# Mutating a nanobody against a Pseudonocardia Asp23/Gls24 protein

The starting design is a 114-residue nanobody (VHH), modelled on an Asp23/Gls24 family envelope stress response protein from Pseudonocardia, or possibly one domain of it. Residues are numbered sequentially along each chain, without an antibody scheme.

Target: MTEVRYHVGERLLARLAARHARQVPGVAGLHPAGATARVEGGSAEVALAIVTRLGYNCRDVAVAVQRAVGGALTRYTGLDVRVRVTITDVLLD

Starting nanobody: DVQLQESGGGLVQAGGSLRLSCAASGSTSSIILRGWWRQAPGKEREFVARITSSGDIGLADSVKGRFTISIDSAENTLALQMNRLKPEDTAVYYCFALSESMYWGQGTQVTVSS

Folding the sequences together gives this model.
């Protein structure tokens, strides 16, 4: 069950990505199942679906998330990390 | 759980070579990436080399052409061959494995004298 074992490492990267995303000002949270990661060759593809807080520029938040998560995961792994951020909602409170 | 133990560090003159080894034990079949990071006094820990479970190799620019990373899957041993060593390579070298958690060895000192 080799692929199941690789799945747990990708889950760790997804959880770390979500943790770093939540620390960015303007992120209210993530959509359910809104963090995934896949490692293939020398690259990690990370997808994040975030909810932003009212009063923040959504594009600026998305760029900040991409930068923070990409930087952190690159430091952890030495992989070429690519982060895709989707904004699914804006939270009024 | 994964346990990592480094060996092979020491004192060597500039231009010399060392080979570091890292024995892995425990639940090693789920490791997706292994590598070496190093930390010089007063500096942050920095990436040196990594190898993925698919065999993809990445090296920091500062060590390309001088260092080689390899793995013996049968013995669960990761190696770092370090050639043409420079004083700036002086650091504690840490073995790293990524699985359900991030695992680190205790480190081995490499000192390169001029």
């Amino acid at each position: 069950m080799t692929e199941v074992r690789y799945h747990v490492g990708e889950r760790l990267l997804a959880r770390l990505a979500a943790r770093h995303a939540r620390q960015v000002p303007g992120v209210a949270g993530l959509h359910p199942a809104g963090a995934t990661a896949r490692v293939e060759g020398g690259s990690a593809e990370v997808a994040l679906a975030i909810v932003t807080r009212l009063g923040y520029n959504c594009r600026d938040v998305a760029v900040a998330v991409q930068r923070a998560v990409g930087g952190a995961l690159t430091r952890y792994t030495g992989l070429d990390v690519r982060v895709r951020v989707t904004i699914t909602d804006v939270l009024l409170d | 759980d994964v346990q990592l133990q480094e060996s092979g560090g020491g004192l060597v003159q500039a231009g010399g070579s060392l080979r570091l080894s890292c024995a892995a034990s425990g639940s090693t079949s789920s490791i997706i990436l292994r590598g070496w990071w190093r930390q010089a006094p007063g500096k942050e820990r920095e990436f040196v080399a990594r190898i993925t479970s698919s065999g993809d190799i990445g090296l920091a620019d500062s060590v390309k052409g001088r260092f080689t990373i390899s793995i013996d899957s049968a013995e669960n041993t990761l190696a770092l061959q370090m050639n043409r060593l420079k004083p700036e390579d002086t650091a504690v070298y840490y073995c790293f494995a990524l699985s359900e958690s991030m695992y680190w060895g205790q480190g081995t000192q490499v000192t390169v004298s001029s």

CDR1 lies along target R5, Y6 and G9 and reaches T77 and L79. CDR2 meets target Y6 and the loop residues G41, G42, G78 and L79. CDR3 rests on the target's helical L13, L16 and Y76, while the nanobody's framework residues W37 and F47 cover target R75 to G78. However plausible they look, all structures and binding effects here are computed, not measured.

## Round 1: S30F and S99F

S30 in CDR1 rests against target R5, and S99 in CDR3 grazes target V8, G9 and L12. The two phenylalanines are predicted to diminish binding sharply. F30 keeps R5 and F99 meets V8, but nanobody S29 loses its contact and hydrogen bond with R5, which may outweigh the added hydrophobic surface.

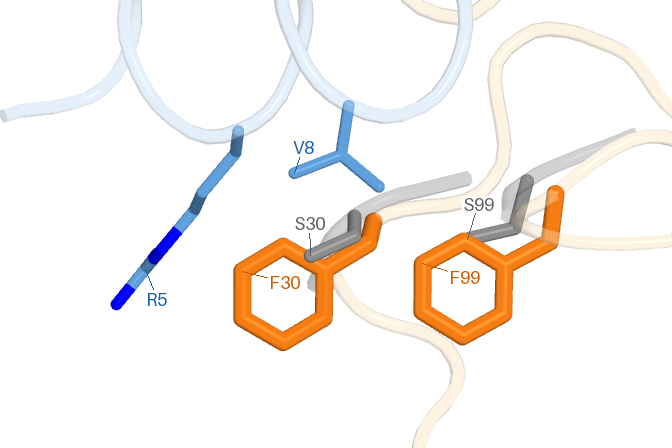
S99F and S30F near target R5 and V8, with old side chains gray, new ones orange and target residues blue. Throughout, dashed lines are the polar contacts of just the one model drawn; a bond that most other predictions lack is treated as absent in the text.

## Round 2: D56G

D56 in CDR2 lies against target G41 and G42, hydrogen-bonding to the G42 backbone. Glycine is expected to enhance affinity and is carried forward. G56 hardly touches the loop, but nanobody R50 now reaches G42, and T52 meets G41 and bonds to its backbone. Removing the side chain probably lets CDR2 settle closer, although nanobody W37 loses its hydrogen bond to target R75.

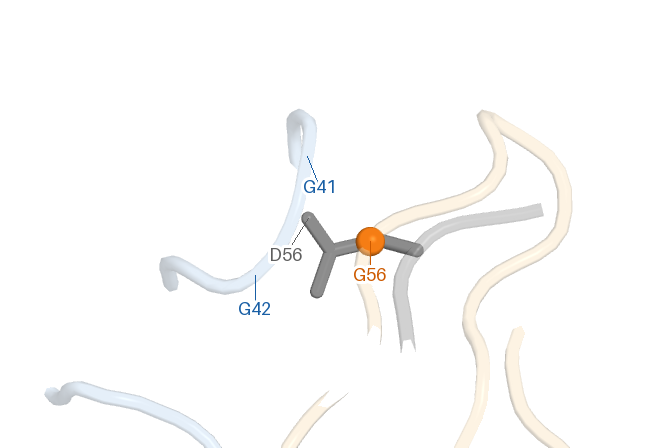
D56G beside target G41 and G42.

## Round 3: G56T

G56 only skims target G41 and G42. Threonine is predicted to bind far worse than the best design so far, and the complex cannot be modelled with confidence. Its branched side chain may crowd the loop, or CDR2 may need glycine's backbone freedom.

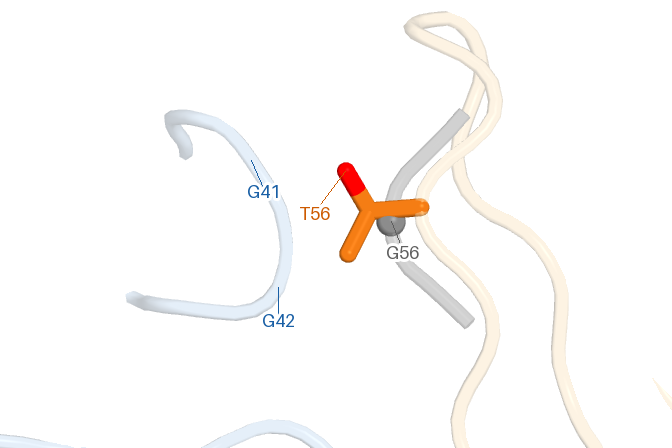
G56T with target G41 and G42.

## Round 4: S29D and F96L

S29 in CDR1 now only brushes target R5, as F96 in CDR3 does target Y76. The pair is expected to help, and both mutations are kept. Both positions remain peripheral, but nanobody S30 gains a hydrogen bond to the R5 backbone and L98 adds target G9 and L12. Aspartate may suit the nearby positive arginine, though neither mutation can be credited separately.

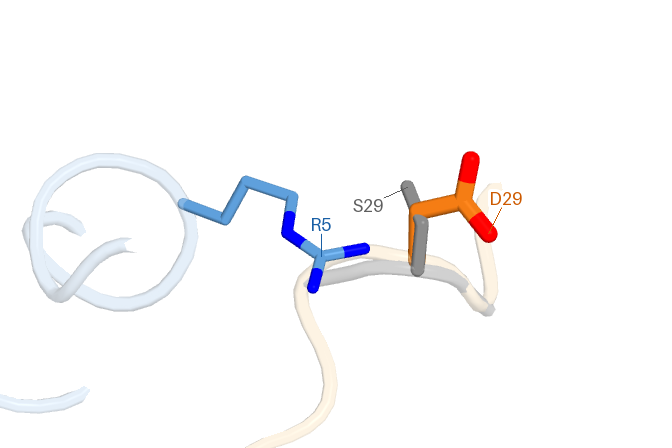
S29D near target R5.

## Round 5: E100D and M102F

In CDR3, E100 contacts target V8 and M102 contacts target Y76. These mutations are predicted to boost binding and join the best design so far. D100 retains V8, while F102 spans L12, L16 and Y76, although the contacts gained in round 4 disappear. A rigid ring plausibly fills this hydrophobic patch better than methionine, but the shorter acid may also contribute.

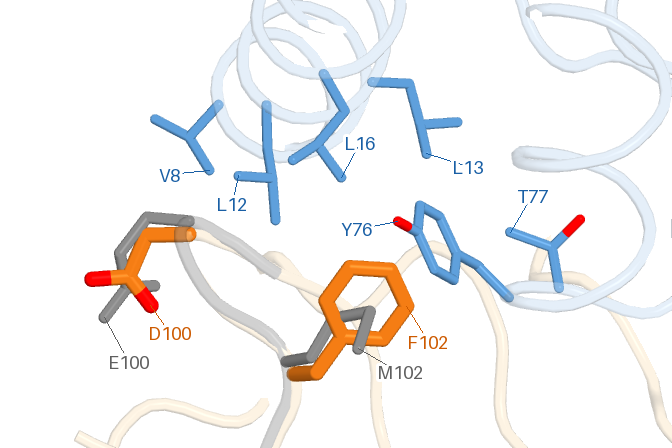
M102F and E100D with target V8, L12, L16 and Y76.

## Round 6: I31V and F102W

I31 in CDR1 has no lasting target contact, whereas F102 bridges target L12, L16 and Y76. A large reduction in affinity is expected. V31 grazes target Y6, W102 keeps only Y76, and nanobody I32 loses target V39. Tryptophan may be too large for the patch, though the valine could share the blame.

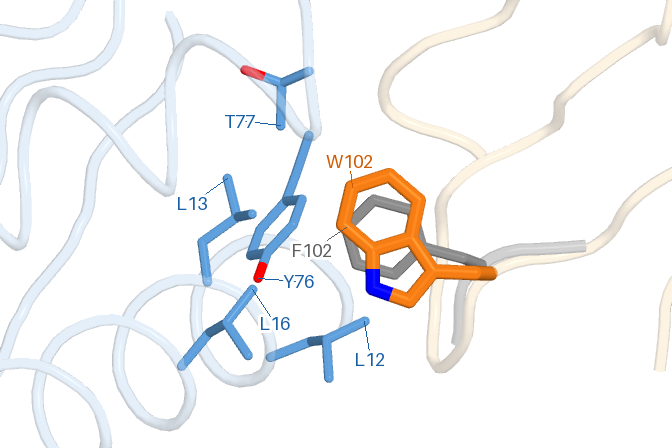
F102W among target L12, L13, L16, Y76 and T77.

## Round 7: I32V and R50Y

I32 in CDR1 sits against target G9 and V39. R50 in CDR2 hydrogen-bonds to the backbones of target G42 and G78 and leans on L79. Changing both is expected to hurt badly, and no reliable binding position emerges. Valine offers less hydrophobic reach, and tyrosine probably cannot bridge two loops as arginine does.

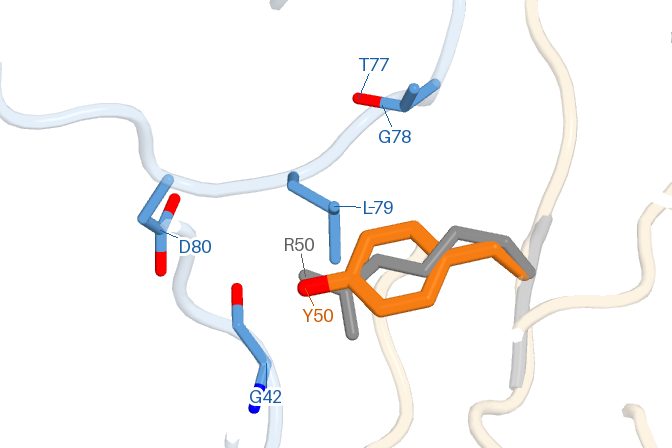
R50Y, with the variant laid onto the earlier design's pose, near target G42, G78 and L79.

## Round 8: T52G and S54H

T52 and S54 in CDR2 both hydrogen-bond to the backbone of target G41. This variant is predicted to bind much worse. Both bonds vanish: G52 merely skims G41, and H54 brushes target Y6, E40 and G41. Small hydroxyl side chains seem well suited to the backbone that a glycine leaves exposed.

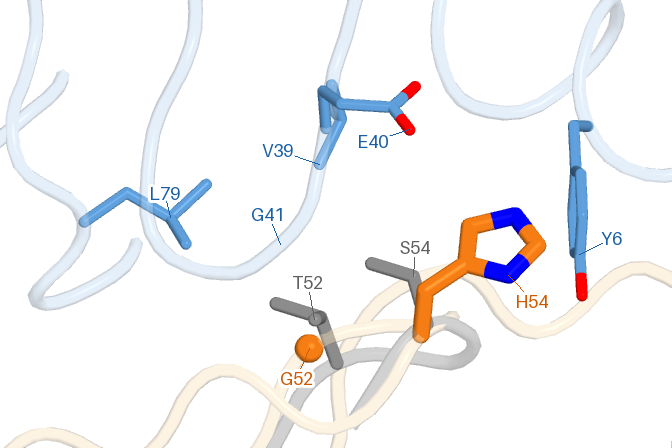
T52G and S54H near target Y6, E40 and G41.

## Round 9: D29W and I32F

D29 makes no steady contact, while I32 touches target G9 and V39. The aromatic pair is expected to reduce affinity. W29 grazes target V8, and F32 adds target L13, which nanobody L98 gives up while gaining T77. Nanobody D100 trades target V8 for a backbone hydrogen bond with R15. The ring at 32 may be displacing CDR3.

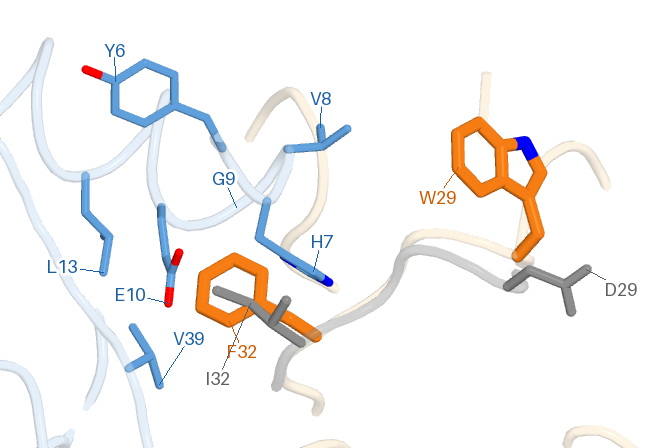
I32F and D29W with target V8, G9, L13 and V39.

## Round 10: S53N and F102L

S53 in CDR2 has no consistent partner by now, and F102 covers target L12, L16 and Y76. The mutations are predicted to diminish binding. N53 gains target Y6 and nanobody L98 adds G9 and L12, but L102 only brushes L12 and Y76. Leucine is probably too small to cover the patch.

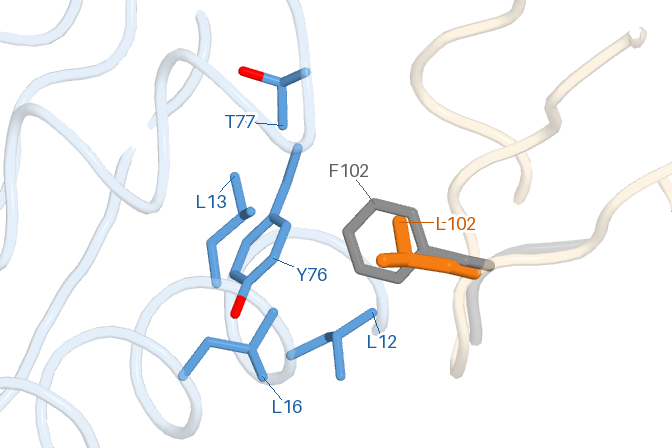
F102L facing target L12, L16 and Y76.

## Round 11: D29G and L98F

D29 has no regular contact, and L98 in CDR3 rests on target L13. The expected result is far weaker binding. Yet F98 reaches target G9, L12 and L13, G29 skims R5, and nanobody S30 regains R5. These added contacts do not explain the loss.

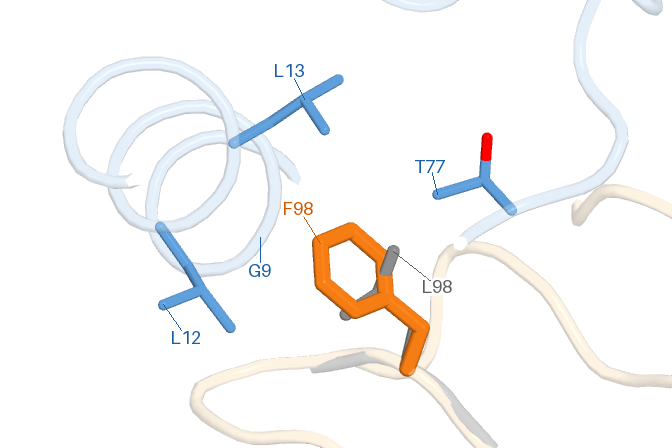
L98F beside target G9, L12 and L13.

## Round 12: I32F and S101W

I32 lies on target G9 and V39, and S101 in CDR3 just reaches target L12. Together the mutations are expected to hurt greatly. F32 adds target Y6 and L13, and nanobody S53 bonds to Y6, but L98 again loses L13, suggesting competition for that leucine. W101 gains no contact for its bulk.

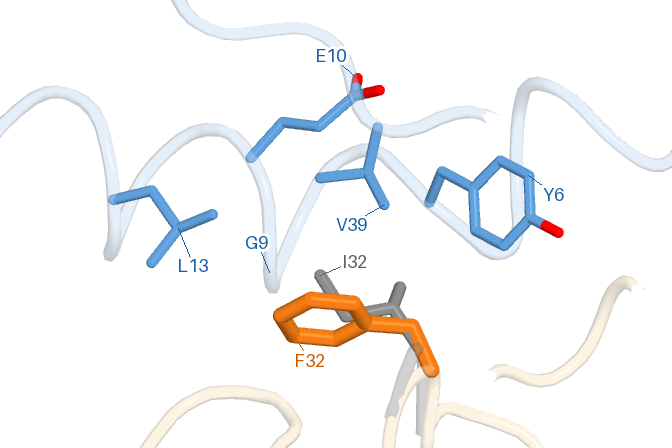
I32F among target Y6, G9, L13 and V39.

## Round 13: S54L and S101Y

S54 hydrogen-bonds to the target G41 backbone, while S101 grazes target L12. Predicted binding diminishes steeply. Neither new side chain makes more than a glancing contact, and nanobody I32 loses target V39. Leucine cannot form the serine's hydrogen bond, a loss shared with round 8 and a likely contributor.

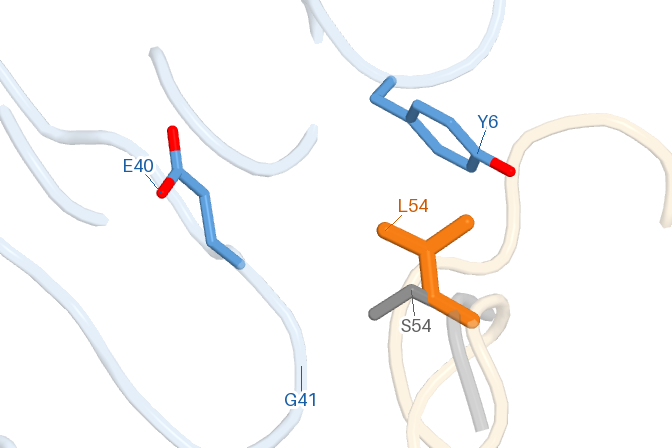
S54L near target Y6, E40 and G41.

## Round 14: R50Y

R50, which links the target backbone at G42 and G78, is now changed alone. Tyrosine is predicted to bind far worse. The modelled pose shifts: Y50 lands on target P25 and Y56, nanobody I32 loses target V39, and D100 loses target V8. Arginine's long, multiple-donor side chain appears to anchor the interface.

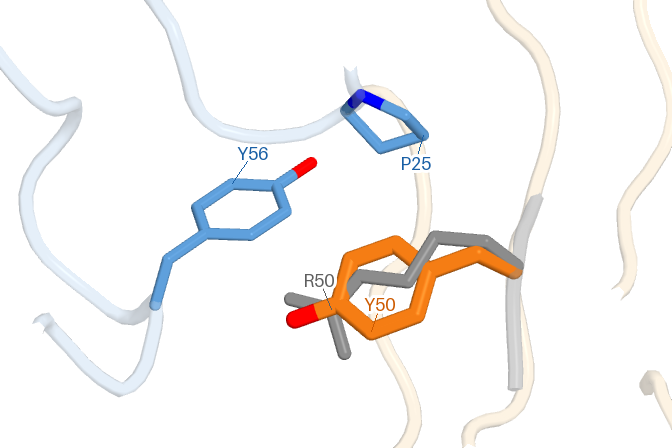
R50Y, with the old binder laid onto the new pose, near target P25 and Y56.

## Round 15: I32Y and G56D

I32 meets target G9 and V39, and G56 skims target G41 and G42. The pair is expected to reduce affinity severely. Y32 reaches target R5 and Y6 and bonds to the G9 backbone, but leaves V39. D56 presses on G41 and G42, while nanobody R50 loses close contact with G42 and L79, and T52 loses its hydrogen bond. As round 2 suggested, aspartate may hold CDR2 away.

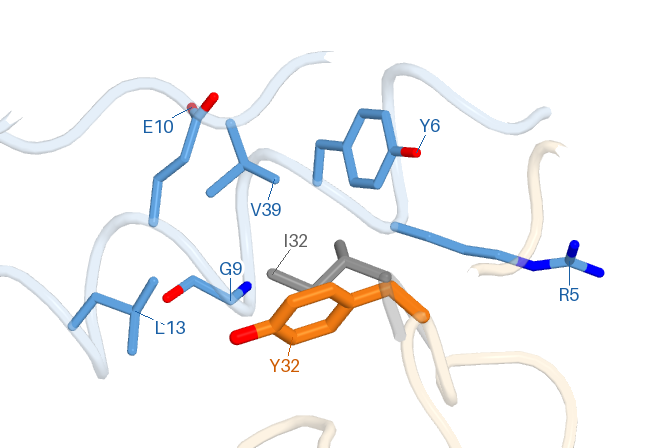
I32Y with target R5, Y6, G9 and V39.

## Round 16: I32R

I32 occupies the space by target G9 and V39. Arginine alone is expected to hurt heavily, and the nanobody's placement becomes uncertain. A long, charged side chain probably fits poorly on this largely nonpolar surface.

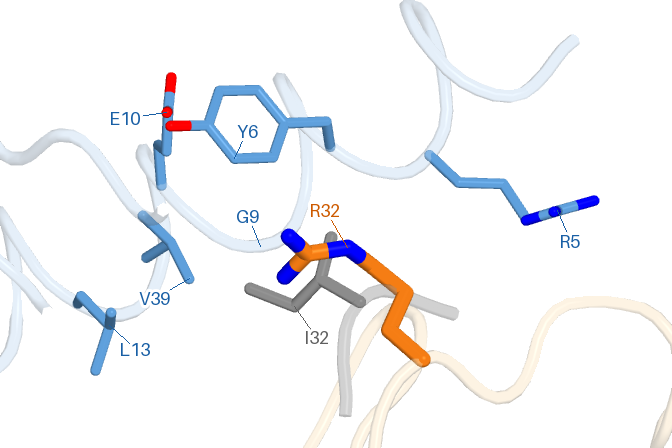
I32R near target G9, L13 and V39.

## Round 17: T52F

T52 sits against target G41 and hydrogen-bonds to its backbone. Phenylalanine is predicted to bind far worse, with no dependable model of the complex. It lacks the hydroxyl, as glycine did in round 8, and its ring may also crowd the loop.

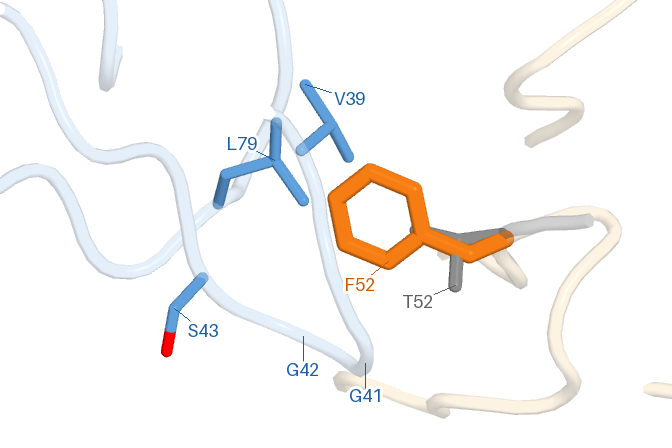
T52F, with the variant laid onto the earlier design's pose, near target V39, G41 and G42.

## Round 18: I32F and S101V

I32 contacts target G9 and V39, and S101 lightly touches target L12. A large drop in affinity is predicted. F32 adds target R5 and L13, while V101 stays marginal. Nanobody S53 bonds to target Y6, but D100 loses V8 and L98 loses L13. That last loss accompanies every F32 variant, again suggesting that the ring displaces CDR3.

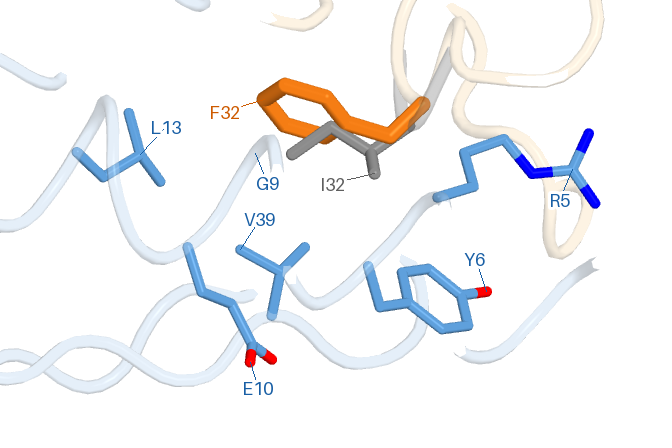
I32F with target R5, G9, L13 and V39.

## Round 19: D100F

D100 rests against target V8. Phenylalanine is expected to reduce affinity. F100 keeps V8, and nanobody F102 adds target T77, so the contacts offer no clear explanation.

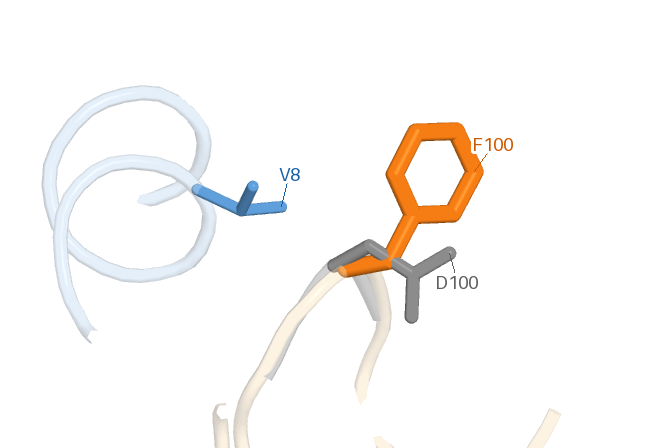
D100F beside target V8.

## The final design

The best design overall comes from round 5 and carries S29D, D56G, F96L, E100D and M102F. It has a confidently modelled interface and is predicted to bind far better than the start.

Final nanobody: DVQLQESGGGLVQAGGSLRLSCAASGSTDSIILRGWWRQAPGKEREFVARITSSGGIGLADSVKGRFTISIDSAENTLALQMNRLKPEDTAVYYCLALSDSFYWGQGTQVTVSS

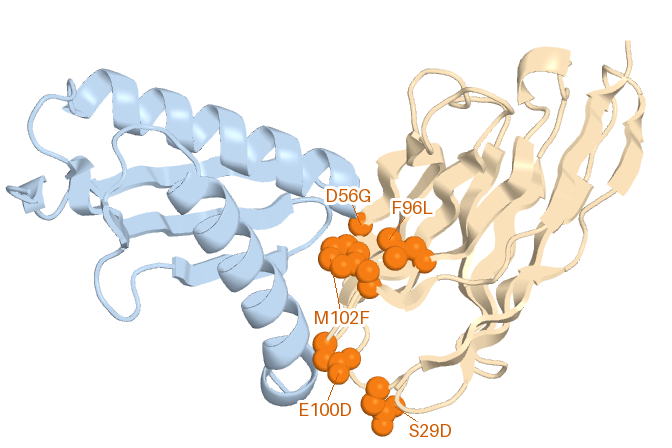
The final complex, with the target pale blue, the nanobody pale orange and side chains that differ from the start as orange spheres.

## What this target wants

At the target's glycine-containing loops, the predictions favor hydrogen bonds to the backbone: nanobody R50 to G42 and G78, and the small hydroxyls of T52 and S54 to G41. Glycine at nanobody position 56 seems to permit this close approach.

Elsewhere they favor hydrophobic side chains of matched size: nanobody I32 on target G9 and V39, L98 on L13, and F102 across L12, L16 and Y76. Nanobody L33, W37 and F47 cover target T77 to L79 but were never varied. Beside target V8, aspartate is preferred to phenylalanine at nanobody position 100.

The predictions argue against replacing R50, removing the hydroxyls at 52 and 54, adding a side chain at 56, or placing a ring or positive charge at 32. Variants with more bulk at 98, 99, 101 or 102 also fare poorly, although each carries a second mutation. Extra contacts alone are a poor guide, especially when they displace existing ones.